The target was a DNA-packaging protein, or possibly a single domain of one, and the binder was a nanobody.

Target sequence: MDNLSRLKLRTGEPDEAILEDCLESAKSAILARRYPYGEWPDELESRYLDLQFRCAMDLYNRIGAEGELSHSENGISRSYESSWISESLLQEVTPIAKVVT

Starting nanobody: QVQLVESGGGLVQTGGSLRLSCAASGRTSSIFGMGWFRQAPGKEREFVSSIYFASKRTFYANSVKGRFTISRDNAKNTVYLQMNSLKAEDTAVYYCAALPFLPPNPDDPEYYAYWGQGTQVTVSS

Computed backbone of the complex, before any changes:
Amino acid sequence: MDNLSRLKLRTGEPDEAILEDCLESAKSAILARRYPYGEWPDELESRYLDLQFRCAMDLYNRIGAEGELSHSENGISRSYESSWISESLLQEVTPIAKVVT
Amino acid sequence: QVQLVESGGGLVQTGGSLRLSCAASGRTSSIFGMGWFRQAPGKEREFVSSIYFASKRTFYANSVKGRFTISRDNAKNTVYLQMNSLKAEDTAVYYCAALPFLPPNPDDPEYYAYWGQGTQVTVSS
């Protein structure tokens, strides 16, 4: 089952575009950690596809809370990924070491 | 690093049309949406429109809905803003900006990591 289908099943969200945006933001967060020194590939490695789903669920659940409480709660505003995805999930990413040659 | 270059600004009469272009180059795989902000003299930069690349969702400020249309050329990493029925209050410097992630509402300039130099749009009667 692909991640969009998994999100549809888990969330019941009728607007597929919202789920696609969550998946793209999750992909961005994982790639930023995976490739700190190089260009990003077009696709995530298969071993990170389940992590992408779990990150997208975090984003989706926090979008609901943000819409109710405002994204500027307590006057603190940060980059979207760092504020809305659990650090424990992002720590599952193993950064690729810098290639010297 | 992503570079954004705007073009298409200029002088136009009320009721006229202009099309702005924004070409992205560099590390373009790290951007997932693009949009436009504008700033008139003595005013704060305000949101105009954005488009998300994968979902193709579009967003517009209320002041421009029905008059402005944002679109993307998938092959060229280029976003366009078609501005119709232009009014004097549309006079501003228009800035292209790019998103490294996709917030629920893209109307906050703090969400955008890359910015163009701006292009002047002047609407005269």
């Amino acid at each position: 089952m692909d991640n969009l289908s998994r999100l549809k099943l888990r969330t019941g969200e009728p607007d597929e575009a919202i789920l696609e945006d969550c998946l793209e933001s999750a992909k961005s967060a994982i790639l930023a950690r995976r490739y700190p020194y190089g260009e990003w590939p077009d696709e995530l490695e298969s071993r990170y596809l389940d992590l992408q789903f779990r990150c997208a669920m975090d984003l989706y659940n926090r979008i609901g809370a943000e819409g109710e409480l405002s994204h500027s709660e307590n006057g603190i505003s940060r980059s979207y990924e760092s504020s809305w995805i659990s650090e424990s999930l992002l720590q599952e990413v193993t950064p690729i070491a810098k290639v010297v040659t | 690093q992503v570079q954004l270059v705007e073009s298409g600004g200029g002088l136009v009469q009320t009721g006229g049309s202009l099309r702005l272009s924004c070409a992205a180059s560099g590390r373009t795989s790290s951007i997932f949406g693009m949009g436009w902000f504008r700033q008139a003299p003595g005013k704060e930069r305000e949101f105009v429109s954005s488009i998300y690349f994968a979902s193709k969702r579009t967003f517009y400020a209320n002041s421009v809905k029905g008059r402005f249309t944002i679109s993307r050329d998938n092959a060229k990493n280029t976003v366009y803003l078609q501005m119709n029925s232009l009014k004097a209050e549309d006079t501003a410097v228009y800035y292209c900006a790019a998103l490294p992630f996709l917030p629920p509402n893209p109307d906050d300039p703090e969400y955008y990591a890359y910015w163009g130099q701006g292009t002047q749009v002047t609407v005269s009667s």

The site centred on a helical stretch of the target carrying A17, the acidic D21 and E24, and the small polar S25 and S28. The nanobody's CDR2 met the acidic part, CDR1 lay against target E24, S28 and W40, and CDR3 reached from the helix to target I63 and Y80. Numbering is sequential along each chain and follows no antibody scheme.

All structures and effects on binding were computed from predicted interfaces, and none was measured. Each trial made its substitutions in the best nanobody so far, called the parent sequence, and was compared with it.

## Trial 1: positions 52 and 101

Y52→R + F101→Y had a negative predicted effect. In the parent sequence, Y52 in CDR2 packed against target D21, while F101 in CDR3 only grazed target S25. Arginine might seem a natural partner for aspartate, but it gave up the aromatic ring, and the other substitution added a hydroxyl. The variant could not be placed reliably on the target, leaving the cause open.

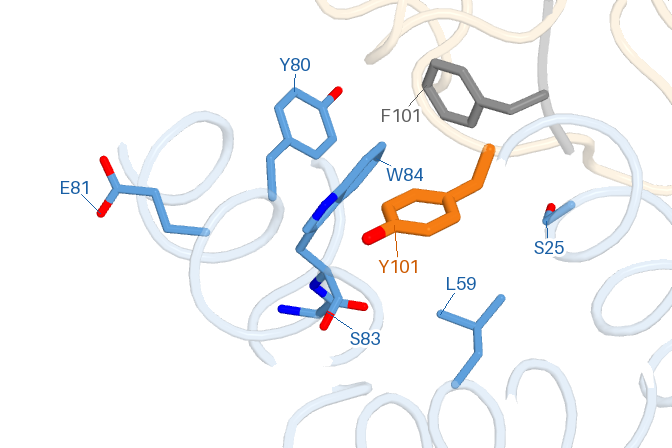
F101→Y is shown near target S25, Y80 and W84, with the old side chain in gray, the new one in orange and target residues in blue. The close-ups each come from a single predicted structure, whose polar contacts are dashed; the text goes by what most predictions agree on, which may be fewer bonds.

## Trial 2: positions 101 and 104

The predicted effect of F101→I + P104→K, both in CDR3, was negative. P104 had rested on target I63 and Y80, a largely nonpolar surface that suits a proline ring. Lysine's charge and flexibility may have fitted poorly there, although the lost ring at 101 could also have mattered. No dependable binding pose emerged.

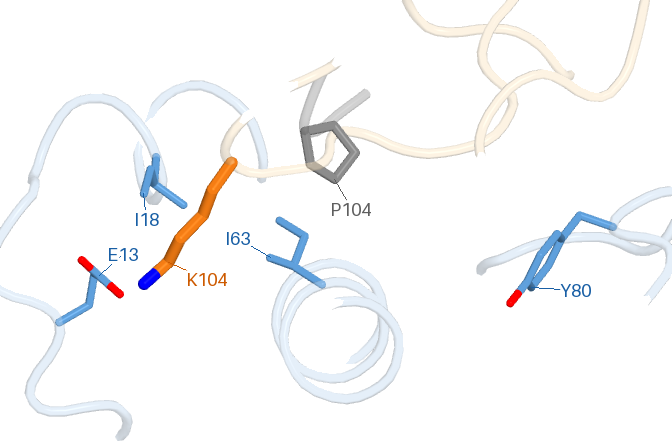
P104→K is shown with target I18, I63 and Y80.

## Trial 3: positions 52 and 57

For Y52→E + R57→Y, the predicted effect was strongly negative. Both CDR2 residues had engaged target D21, Y52 by packing and R57 through a salt bridge, with R57 also lying against target A17. The variant's placement was uncertain, but removing a positive charge and adding a negative one beside an aspartate plausibly turned attraction into repulsion.

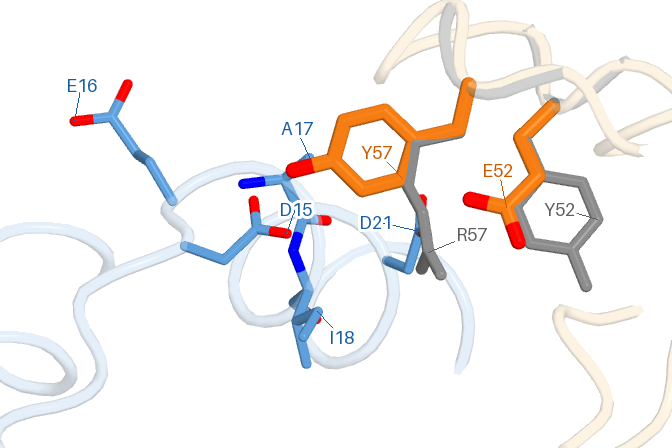
Y52→E + R57→Y is laid onto the parent pose beside target A17, I18 and D21.

## Trial 4: positions 101 and 111

F101→D + Y111→F gave a negative predicted effect. These CDR3 residues had contributed little directly: F101 brushed target S25, and Y111 had no consistent partner. An aspartate may have been unwelcome near an acidic surface, but the old contacts did not explain the result, and the new ones could not be resolved.

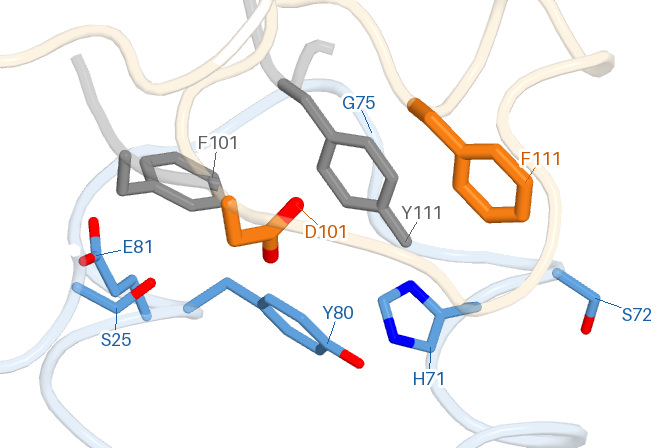
F101→D + Y111→F is shown with target S25, H71, Y80 and E81.

## Trial 5: positions 55 and 102

With S55→T + L102→E, the predicted effect was negative by a wide margin. S55 in CDR2 had packed on target A17 and hydrogen-bonded to D21. L102 in CDR3 had lain against target D21 and E24, with a backbone hydrogen bond to S25. No reliable pose remained. Threonine kept a hydroxyl, so a glutamate beside these acids seemed the likelier problem, though it was not tested alone.

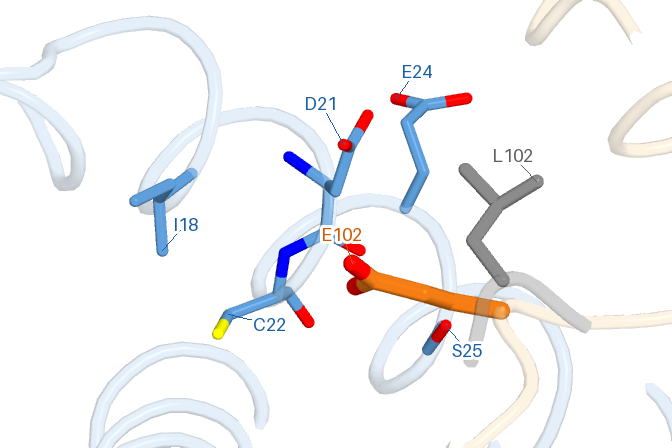
L102→E is laid onto the parent pose among target D21, C22, E24 and S25.

## Trial 6: positions 57 and 108

R57→Y + D108→S produced a negative predicted effect. D108 in CDR3 had no steady hold on the target, whereas R57 supplied the salt bridge to target D21, which tyrosine cannot form. The variant's position was unresolved. Together with trial 3, this suggested that the positive charge at 57 was useful.

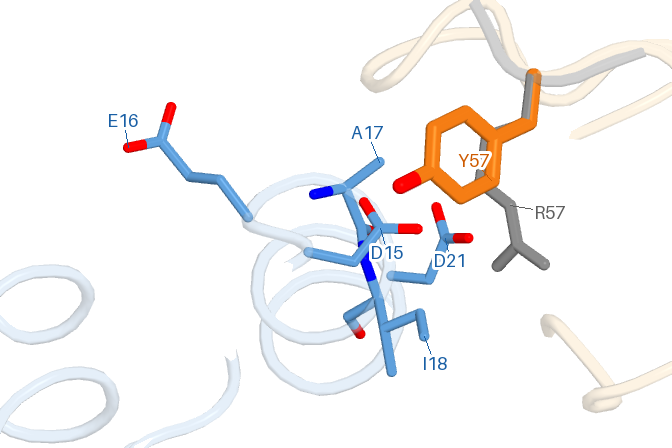
R57→Y is laid onto the parent pose near target A17, I18 and D21.

## Trial 7: positions 52 and 55

The predicted effect of Y52→N + S55→G was sharply negative. Asparagine offered less surface than Y52 had presented to target D21, and glycine removed the serine side chain that had sat by target D21 and A17. The variant found no convincing pose, perhaps because the CDR2 grip on that aspartate was weakened from both positions at once.

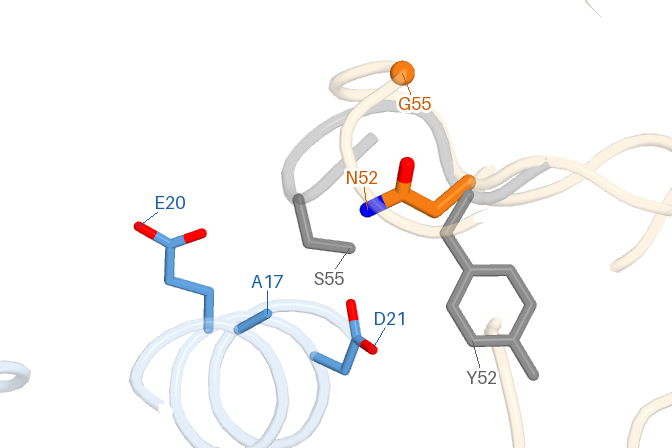
Y52→N + S55→G is laid onto the parent pose with target A17, E20 and D21.

## Trial 8: positions 54 and 100

A54→S + P100→L had a positive predicted effect, and the variant became the parent sequence. In CDR2, S54 packed on target E24 as alanine had. In CDR3, L100 kept proline's backbone hydrogen bond to target S28. The gains lay elsewhere, with F101 now packing on target S25 and P104 reaching target W84. Releasing the proline may have let CDR3 settle closer, but neither substitution was isolated.

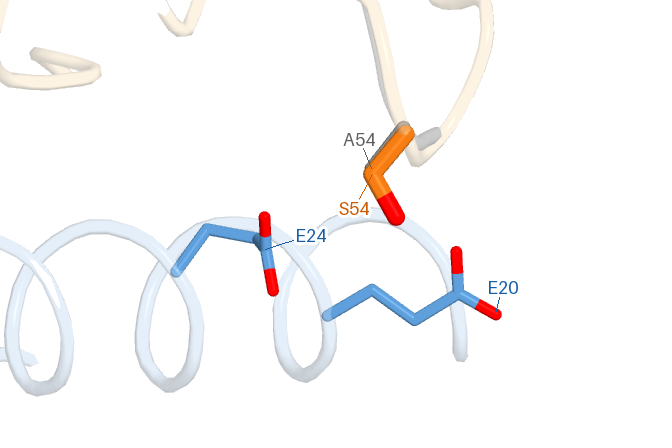
A54→S is shown beside target E20 and E24.

## Trial 9: positions 31 and 56

For I31→L + K56→G, the predicted effect was strongly negative, and the binding pose was uncertain. Neither I31 in CDR1 nor K56 in CDR2 had touched the target consistently, so direct contacts offered no explanation. Position 56 did sit between S55 and R57, and a glycine there might have loosened the segment that held target D21.

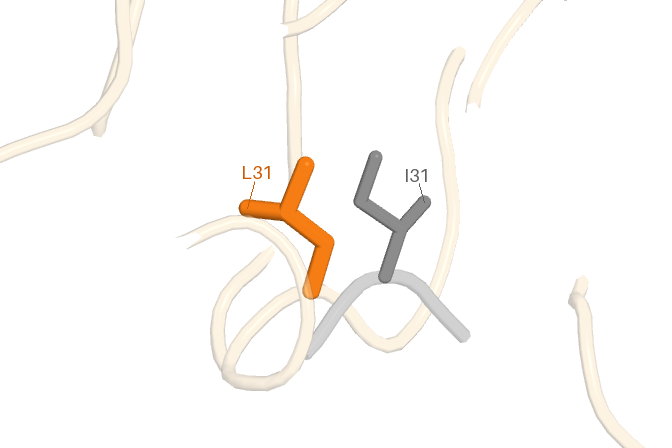
I31→L is shown with no target residue close enough to be drawn.

## Trial 10: positions 56 and 107

K56→G + D107→A had a large negative predicted effect. D107 in CDR3, like K56, lacked a regular target partner, and the variant could not be positioned with confidence. The substitution shared with trial 9 cast suspicion on K56→G, whether through added flexibility or the loss of positive charge near an acidic site.

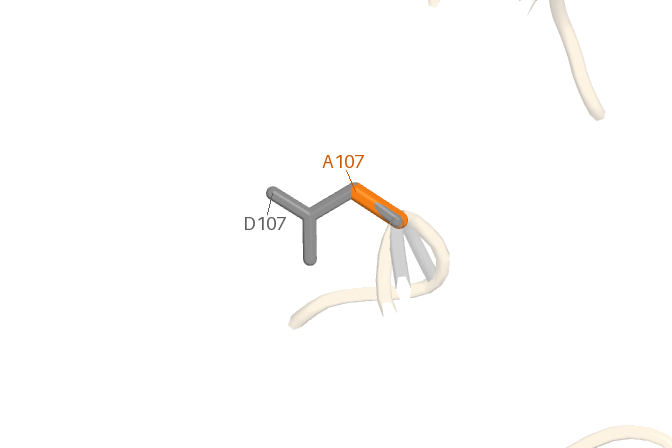
D107→A is laid onto the parent pose, with no target residue near enough to appear.

## Trial 11: positions 30 and 99

The predicted effect of S30→G + L99→A was strongly positive, and both substitutions entered the parent sequence. S30 in CDR1 had packed on target W40, which glycine only skimmed. Position 99 in CDR3 made no steady target contact before or after.

The pose shifted, however. Binder F32 left target S28 and gained D21 and S25, while R57 added packing on target I18. The backbone hydrogen bond from L100 to target S28 disappeared, as did the packing of F101 on target S25. The smaller side chains may have allowed a better seating on the helix, though their separate contributions were unknown.

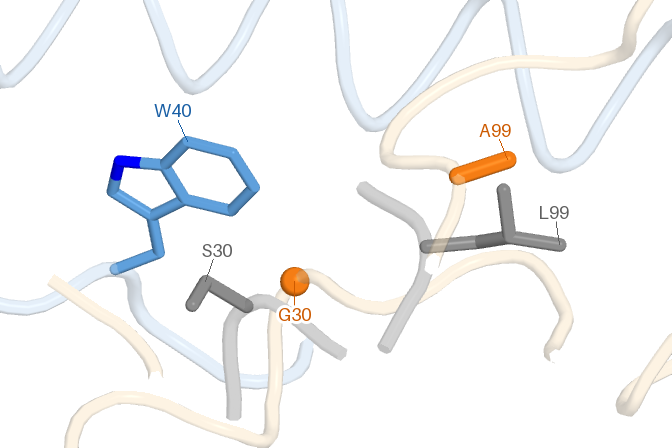
S30→G + L99→A is shown with target W40.

## Trial 12: positions 54 and 100

S54→A + L100→P, which reversed trial 8, had an essentially neutral predicted effect, and the parent sequence was retained. Alanine and serine both packed on target E24, and proline and leucine both made only glancing contact with target S28. P104 gained packing on target L69 without an overall benefit. The earlier advantage of S54 with L100 apparently depended on the sequence and pose before trial 11.

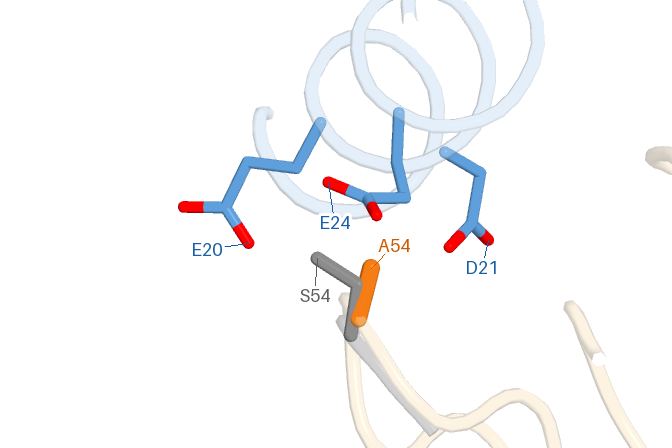
S54→A is shown next to target E20, D21 and E24.

## Trial 13: positions 31 and 111

With I31→L + Y111→F, the predicted effect was positive, giving a new parent sequence. Position 31 still had no consistent target partner. Y111 had by now come to pack on target S70, S79 and W84 and to hydrogen-bond with S70. Phenylalanine lost S70 but kept S79 and W84, suggesting that the ring mattered more than the hydroxyl, although the contacts did not explain the gain. Both substitutions had appeared in negative trials, with different partners and earlier parents.

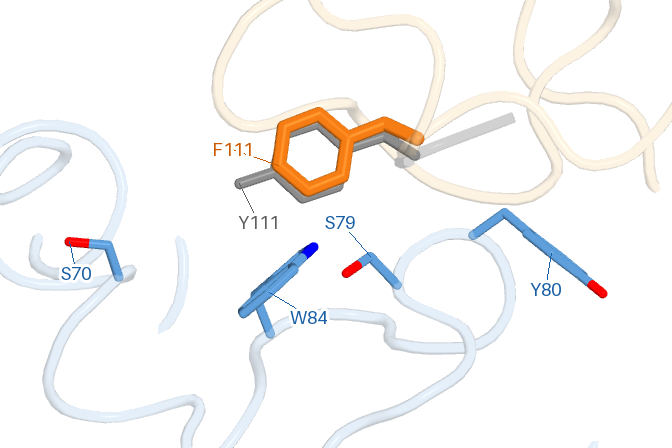
Y111→F is shown among target S70, S79, Y80 and W84.

## Trial 14: positions 102 and 112

L102→S + Y112→I, both in CDR3, gave a strongly negative predicted effect. L102 was now nestled against target D21, C22, L59 and I63, still with its backbone hydrogen bond to S25, whereas Y112 only brushed target Y80. No trustworthy pose was obtained. A small polar serine would probably leave the partly hydrophobic pocket around L102 unfilled.

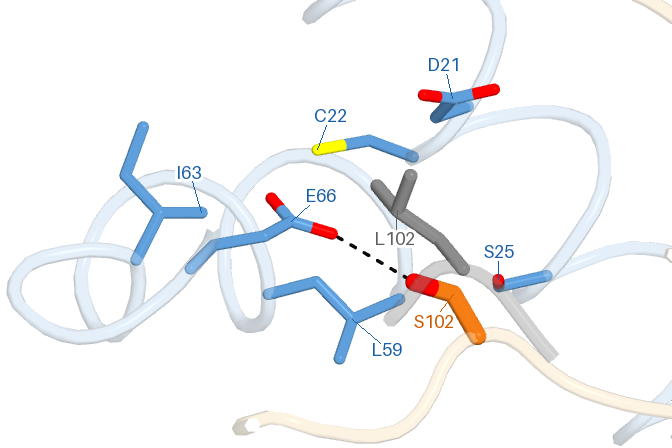
L102→S is shown with target D21, C22, S25, L59 and I63.

## Trial 15: positions 104 and 111

The predicted effect of P104→W + F111→M was negative, and heavily so. P104 had packed on target L69 and W84, but tryptophan kept only W84. Methionine at 111 also kept target W84 while exchanging S79 for R78. Hydrophobicity alone seemed insufficient: the compact proline, the flat phenylalanine or both may have matched this surface more closely.

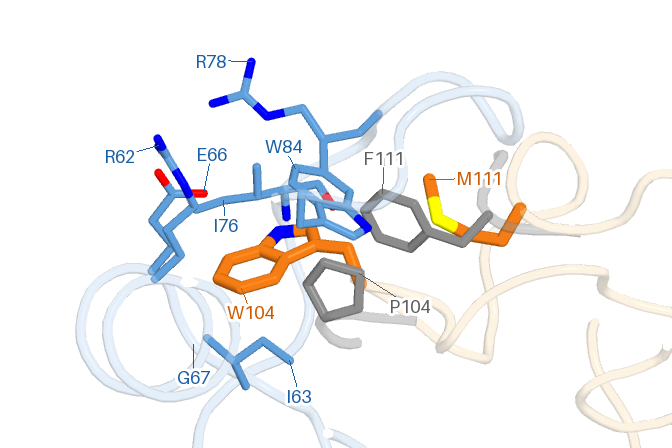
P104→W + F111→M is shown near target I63, R78 and W84.

## Trial 16: positions 102 and 112

For L102→F + Y112→N, the predicted effect was strongly negative, with no well-defined pose. Phenylalanine preserved hydrophobicity but may have been too bulky for leucine's place against target C22, L59 and I63. Y112 had only a faint contact with target Y80, yet it was replaced both here and in trial 14, so a role in supporting CDR3 could not be excluded.

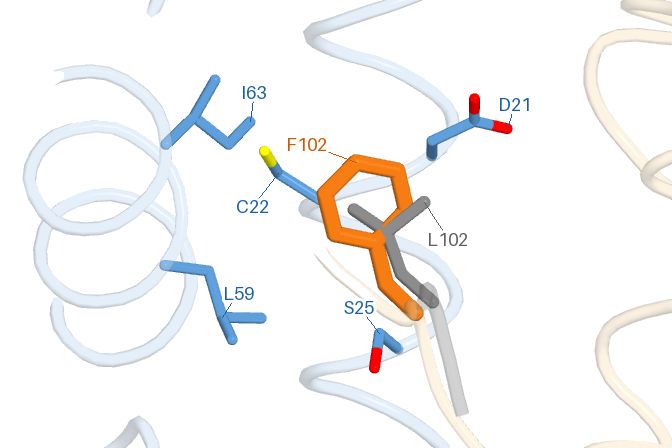
L102→F is shown with target D21, C22, S25, L59 and I63.

## The resulting design

The best design came from trial 13 and carried S30→G + I31→L + A54→S + L99→A + P100→L + Y111→F. Its interface was modelled with confidence, and its predicted binding was far better than that of the starting nanobody.

Final nanobody: QVQLVESGGGLVQTGGSLRLSCAASGRTSGLFGMGWFRQAPGKEREFVSSIYFSSKRTFYANSVKGRFTISRDNAKNTVYLQMNSLKAEDTAVYYCAAALFLPPNPDDPEFYAYWGQGTQVTVSS

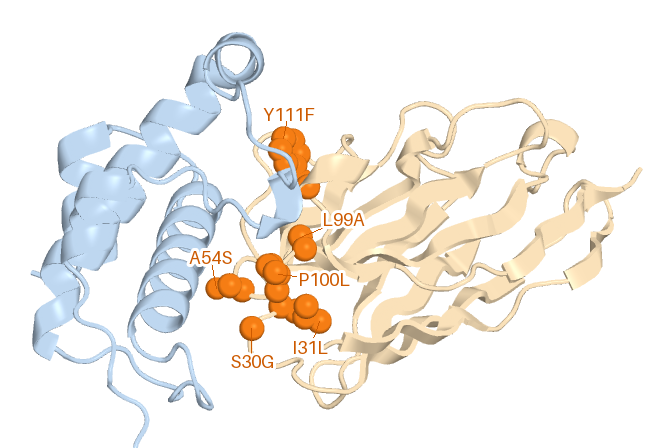
The whole final complex is shown with the target in pale blue, the binder in pale orange and the side chains that differ from the start as orange spheres.

The predictions favored a binder that surrounded target D21 with aromatic rings at 32 and 52, a small hydrogen-bonding side chain at 55 and a positive charge at 57. In CDR3, they favored a medium-sized aliphatic leucine at 102 against target C22, L59 and I63, a compact proline at 104 against L69 and W84, and phenylalanine at 111 against S79 and W84. Binder F101 bridged target S28 and A29 to E81, S82 and S83, while E110 made a backbone-to-backbone hydrogen bond with target Y80, on which A113 also packed. Small residues at 30 and 99 were favored as a pair.

The predictions disfavored variants with acidic side chains at 52, 101 or 102, glycine at 55 or 56, tyrosine at 57, or replacements for L102, P104 or Y112. Because substitutions were always paired, each of these position-level preferences remained an inference.